# A minibinder for a beta/gamma crystallin domain protein

The binder covered a surface of strands and loops where leucine and tryptophan side chains lay among charged and polar residues. This surface belonged to a Streptomyces killer toxin-like beta/gamma crystallin domain-containing protein from an unclassified Amycolatopsis, and the sequence shown may be a single domain of it.

Target sequence: MSIVIPVGVAEATDIVPCAGRDDFLNITVHPINDSSYEQCFANAGVHSVYNKWGNGGAMWLDKFWTGNNRVQWYGDGRWQPENPVDKWVLFSFPGHPGGVRIEQIRIL

Starting binder sequence: MKEELKKILREIIEALENGDYSSAEYFIKRSEELLKKVDPNSPEAKIIREALSFLKNLGQFESRWVIIAIKHRLKEVDEL

The 80-residue binder met the target mainly through its fourth helix and the preceding loop. Each candidate carried one substitution in the running best, initially the starting design, and was compared with it. Every structure and every gain, loss or tie described here was computed, not measured.

## 1. F61→Y

The grip of the F61→Y variant on the target was predicted to loosen. In the binder's loop, F61 had rested against target K63, L90, F91 and S92. Tyrosine kept L90 and hydrogen-bonded to S92, but lost K63 and F91. Elsewhere, binder R64 formed a salt bridge with target E38 and binder H72 a hydrogen bond with target D22, while binder E62 came near the like-charged E38. The polar gains apparently did not repay the lost packing.

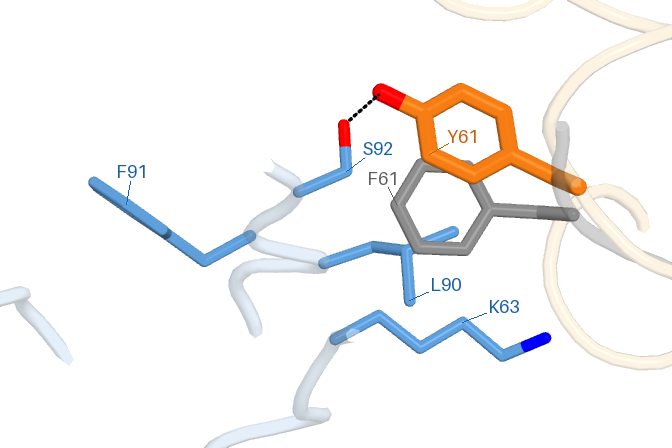
F61→Y beside target K63, L90, F91 and S92, with the old side chain gray, the new one orange and target residues blue. These views use one predicted model apiece and draw its polar contacts as dashes; the description keeps to bonds found in a majority of the models.

## 2. R73→Y

In the R73→Y variant, predicted recognition of the target was far poorer. R73, in the fourth helix, had lain against target W88 and hydrogen-bonded to its backbone. The tyrosine candidate could not be placed reliably on the target, so its contacts were unknown.

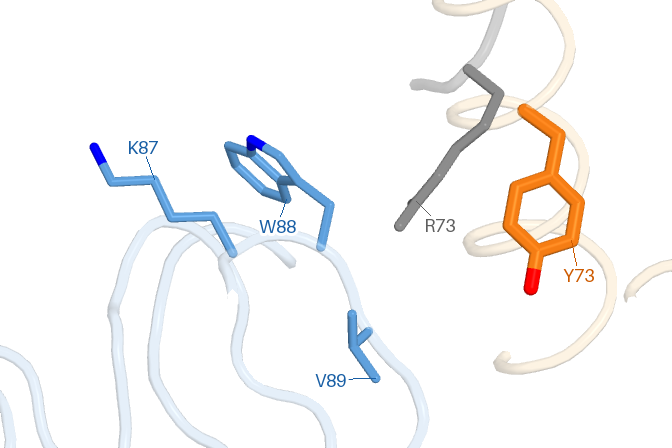
R73→Y with target K87, W88 and V89.

## 3. R73→I

R73→I greatly weakened predicted binding, again leaving no dependable arrangement of the complex. Isoleucine's side chain cannot donate a hydrogen bond, so losing arginine's link to the target W88 backbone was a plausible cause.

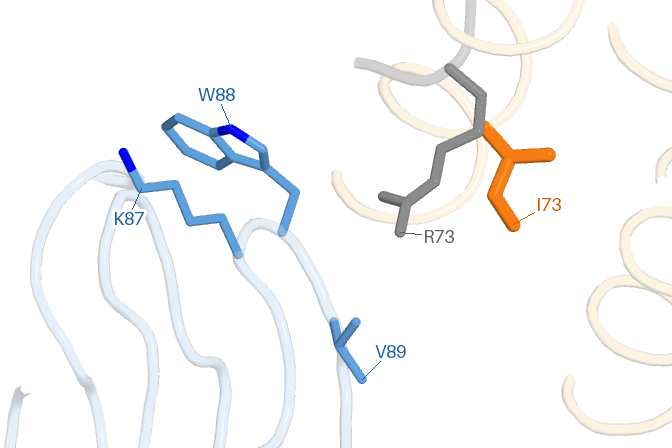
R73→I with target K87, W88 and V89.

## 4. F54→L

As far as predicted binding went, F54→L was about neutral. From the third helix, both side chains touched target L90, suggesting that this hydrophobic contact did not require a ring. Binder E62 also approached the like-charged target E38. The running best kept F54.

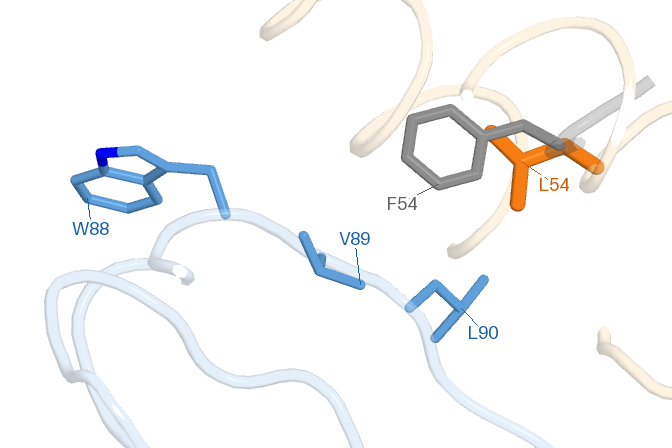
F54→L with target W88, V89 and L90.

## 5. I68→K

The modelled grip of the I68→K variant loosened. I68, in the fourth helix, had contacted target D22 and W65. Lysine kept only D22 and formed no salt bridge with it, so the substitution seemed to give up tryptophan packing for little return.

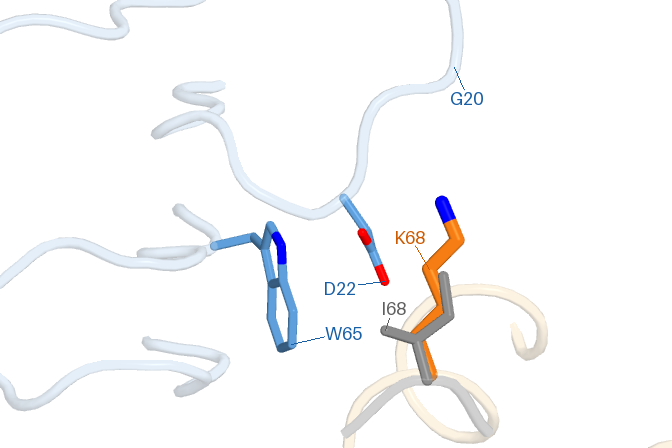
I68→K with target G20, D22 and W65.

## 6. F61→M

In the F61→M variant, computed recognition was poorer. Methionine reached target L90 and S92 but lost K63 and F91, and the polar links from binder R64 and H72 seen with tyrosine reappeared. A flexible hydrophobic chain seemed an incomplete replacement for the flat ring.

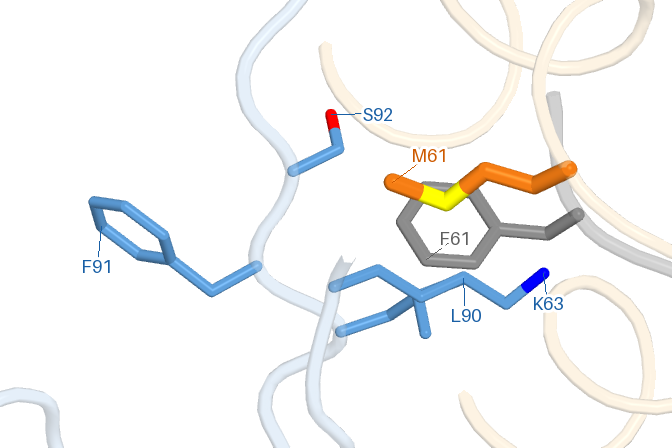
F61→M with target K63, L90, F91 and S92.

## 7. F61→I

F61→I weakened predicted binding. Isoleucine retained target K63, L90 and S92, losing only F91, and binder R64 and H72 made the same added links. Keeping K63 was therefore not enough, which pointed to the overall fit of phenylalanine.

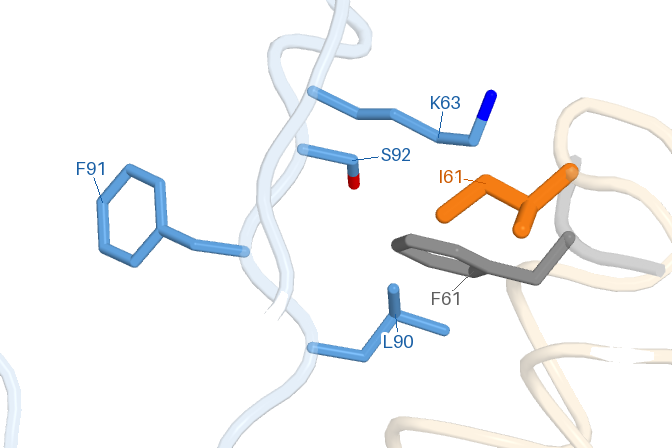
F61→I with target K63, L90, F91 and S92.

## 8. F61→P

For predicted binding, F61→P was detrimental. Proline kept none of phenylalanine's contacts consistently, although binder R64 again paired with target E38. Its short ring probably lacked the reach and may also have constrained the loop.

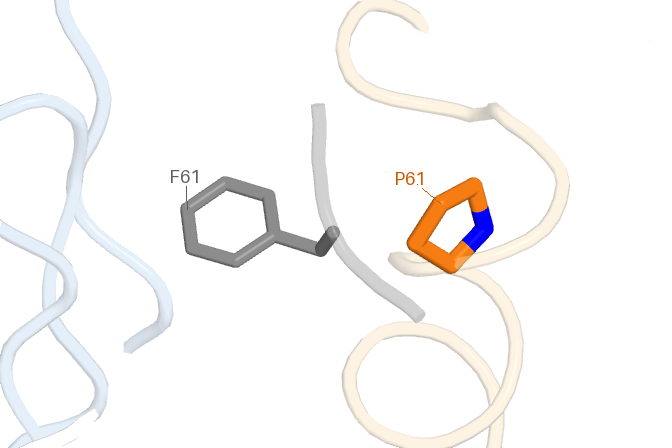
F61→P with the old binder laid onto the new pose and no target residue close enough to be drawn.

## 9. N57→I

The predicted grip of the N57→I variant neither tightened nor loosened appreciably. N57, in the third helix, had only grazed target S92, whereas isoleucine settled against target L90. The added hydrophobic contact brought no clear benefit, and asparagine stayed.

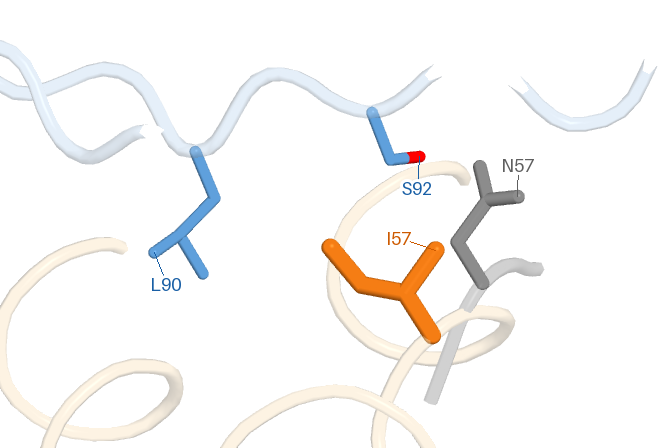
N57→I with target L90 and S92.

## 10. R73→K

In the R73→K variant, modelled recognition was poorer, though the loss was smaller than with tyrosine or isoleucine. Lysine only brushed target W88 and lost the backbone hydrogen bond, while binder R64 and H72 gained links to target E38 and D22. Positive charge alone seemed insufficient without arginine's reach and flat guanidinium group.

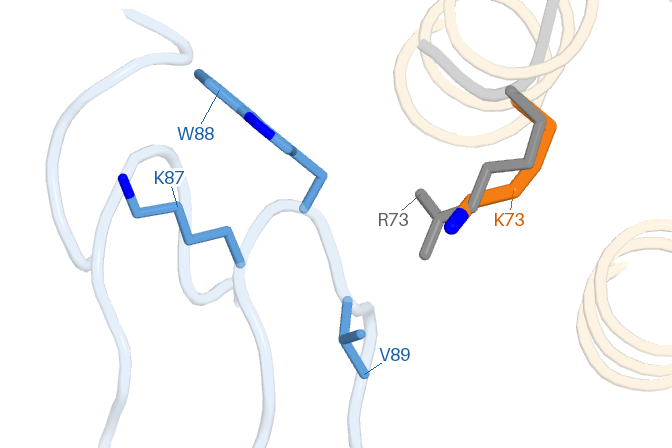
R73→K with target K87, W88 and V89.

## 11. W65→F

W65→F strengthened predicted binding and became the running best. In the binder's fourth helix, phenylalanine preserved tryptophan's contacts with target D22, W65 and L90. Binder N57 also met target L90, and binder I68 reached target W88. The smaller ring may have let its neighbours settle closer.

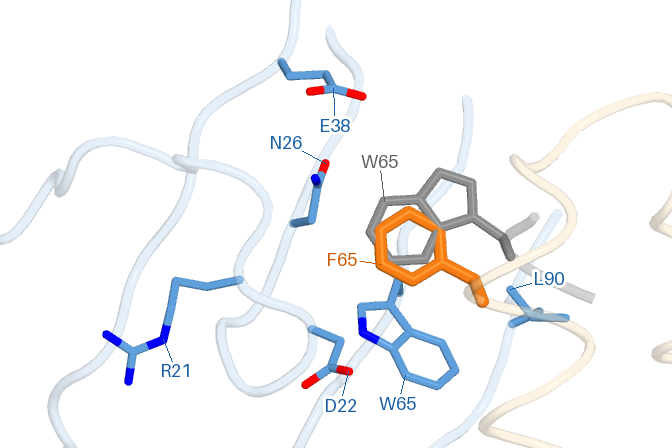
Binder W65→F with target R21, D22, N26, E38, W65 and L90.

## 12. H72→R

As far as computed binding went, H72→R was detrimental. Histidine and arginine both leaned against target W88 from the fourth helix, so the contacts did not explain the loss. The running best kept H72.

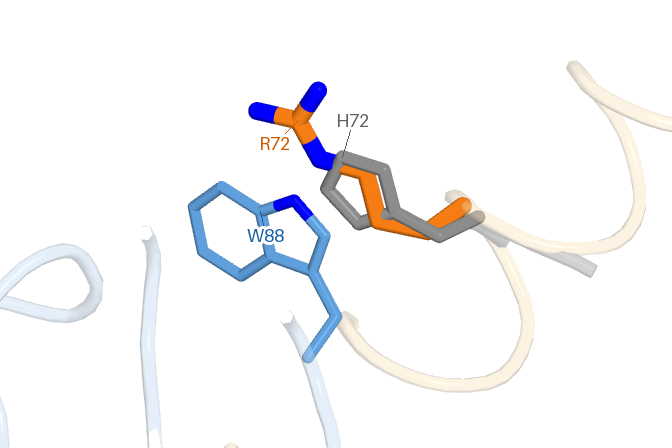
H72→R with target W88.

## 13. Q60→E

The grip of the Q60→E variant was predicted to tighten, and the substitution was carried forward. Glutamate preserved this loop position's backbone hydrogen bond with target K63 and added packing against it. Its negative charge plausibly suited the lysine, although no salt bridge appeared. Binder R73 regained packing with target W88, while binder N57 lost a hydrogen bond to target S92.

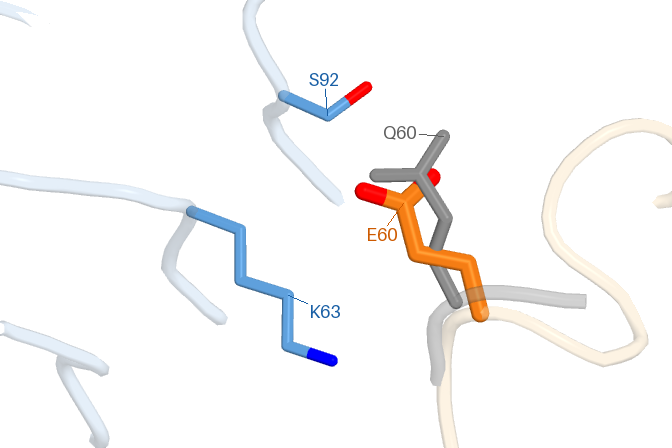
Q60→E with target K63 and S92.

## 14. I68→T

In the I68→T variant, predicted recognition was better, making it the running best. Threonine retained isoleucine's contacts with target D22, W65 and W88 and added a hydrogen bond to D22. Its hydroxyl suited the aspartate, and its compact branched shape apparently preserved the tryptophan packing that lysine had lost.

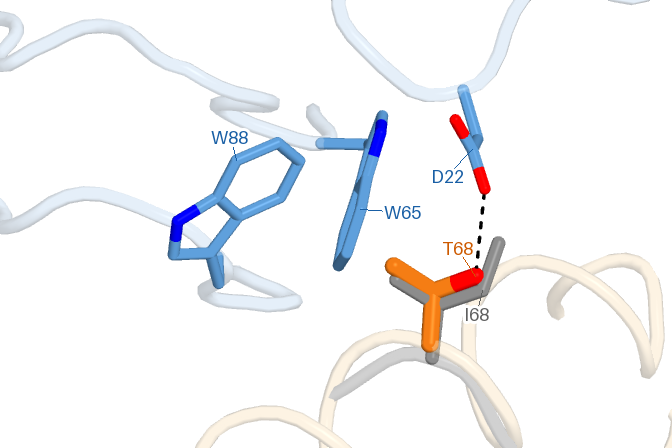
I68→T with target D22, W65 and W88.

## 15. F61→Q

F61→Q weakened predicted binding. F61 had by then been lying against target K63, F64 and L90, whereas glutamine made no lasting contact. Binder N57 lost target L90, and binder E60 lost its hydrogen bond and packing with target K63, although binder F65 gained target N26. The ring seemed to help position its neighbours as well.

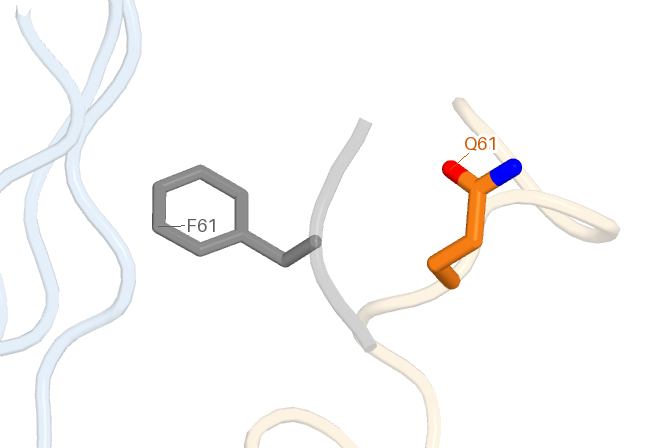
F61→Q with the old binder laid onto the new pose and no target residue near enough to be shown.

## 16. N57→K

For modelled binding, N57→K was beneficial, and it joined the running best. Both asparagine and lysine touched target L90, leaving the gain unexplained by contacts. Isoleucine had also reached L90 without a clear benefit, though in an earlier background.

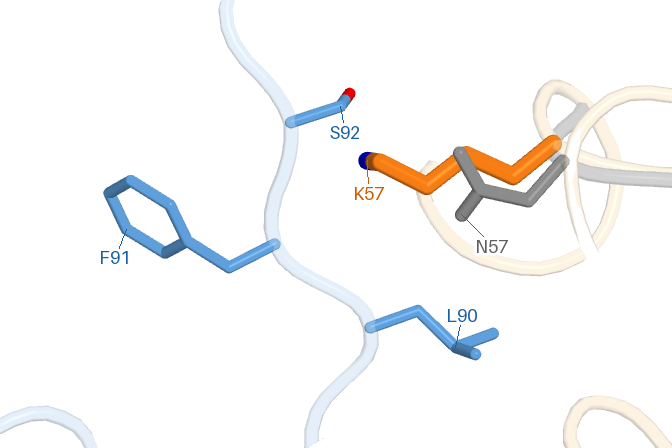
N57→K with target L90, F91 and S92.

## 17. A69→M

The predicted grip of the A69→M variant loosened sharply. A69 had faced target W65 from the fourth helix, and methionine kept that contact while adding target L90. Binder E60 gained a hydrogen bond to target S92, and binder F65 touched target N26. However, binder F54, K57 and F61 lost target V89, L90 and F64, respectively. The larger side chain probably shifted the binder's seating.

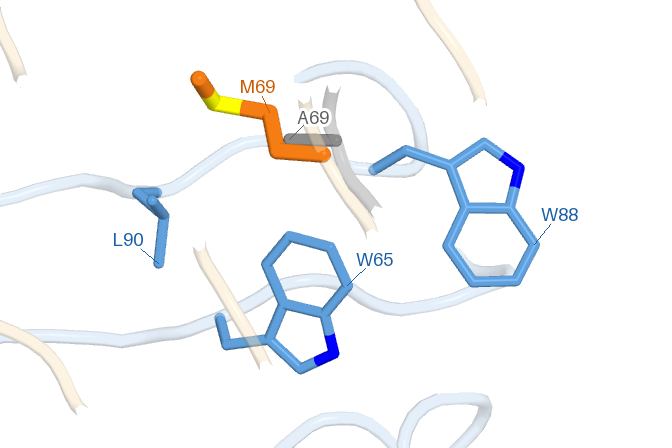
A69→M with target W65, W88 and L90.

## The final design and what the predictions favored

The best design was candidate 16, combining W65→F, Q60→E, I68→T and N57→K. It was predicted to bind far better than the starting design, and its interface was modelled with confidence.

Final binder sequence: MKEELKKILREIIEALENGDYSSAEYFIKRSEELLKKVDPNSPEAKIIREALSFLKKLGEFESRFVITAIKHRLKEVDEL

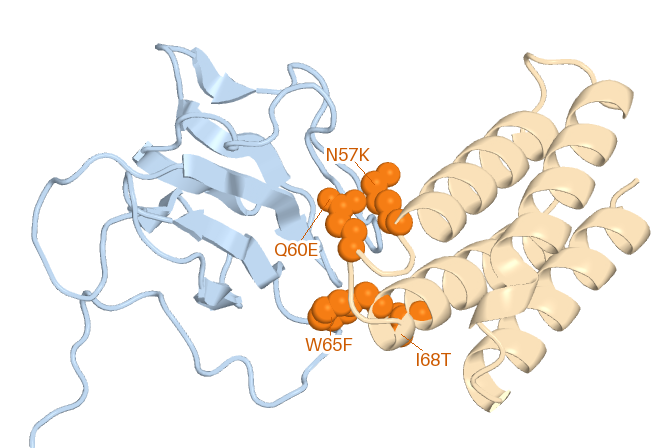
The final complex, with the target pale blue, the binder pale orange and the side chains that differ from the start as orange spheres.

The predictions favored close-fitting coverage of target L90, W65 and W88. Binder F54, K57, F61, F65 and V66 surrounded L90, binder F65, T68 and A69 met W65, and binder T68 and H72 met W88. Phenylalanine beat every alternative tried at binder position 61 and beat tryptophan at 65. Position 54 also accepted leucine, while 69 favored the small alanine. Lysine at 57 and histidine at 72 were preferred for unclear reasons.

Around that core, the predictions favored binder R73 bonded to the target W88 backbone, a small hydroxyl-bearing side chain at 68 for target D22, and glutamate at 60 beside target K63. Binder R64 also bonded to the backbone of target G20 and R21, while binder E62 remained near the like-charged target E38; neither position was varied.

The changes to avoid, on these predictions, were replacing binder F61 or R73, adding bulk at 69, and placing lysine at 68 or arginine at 72. New polar links elsewhere repeatedly failed to make up for losing F61 or R73.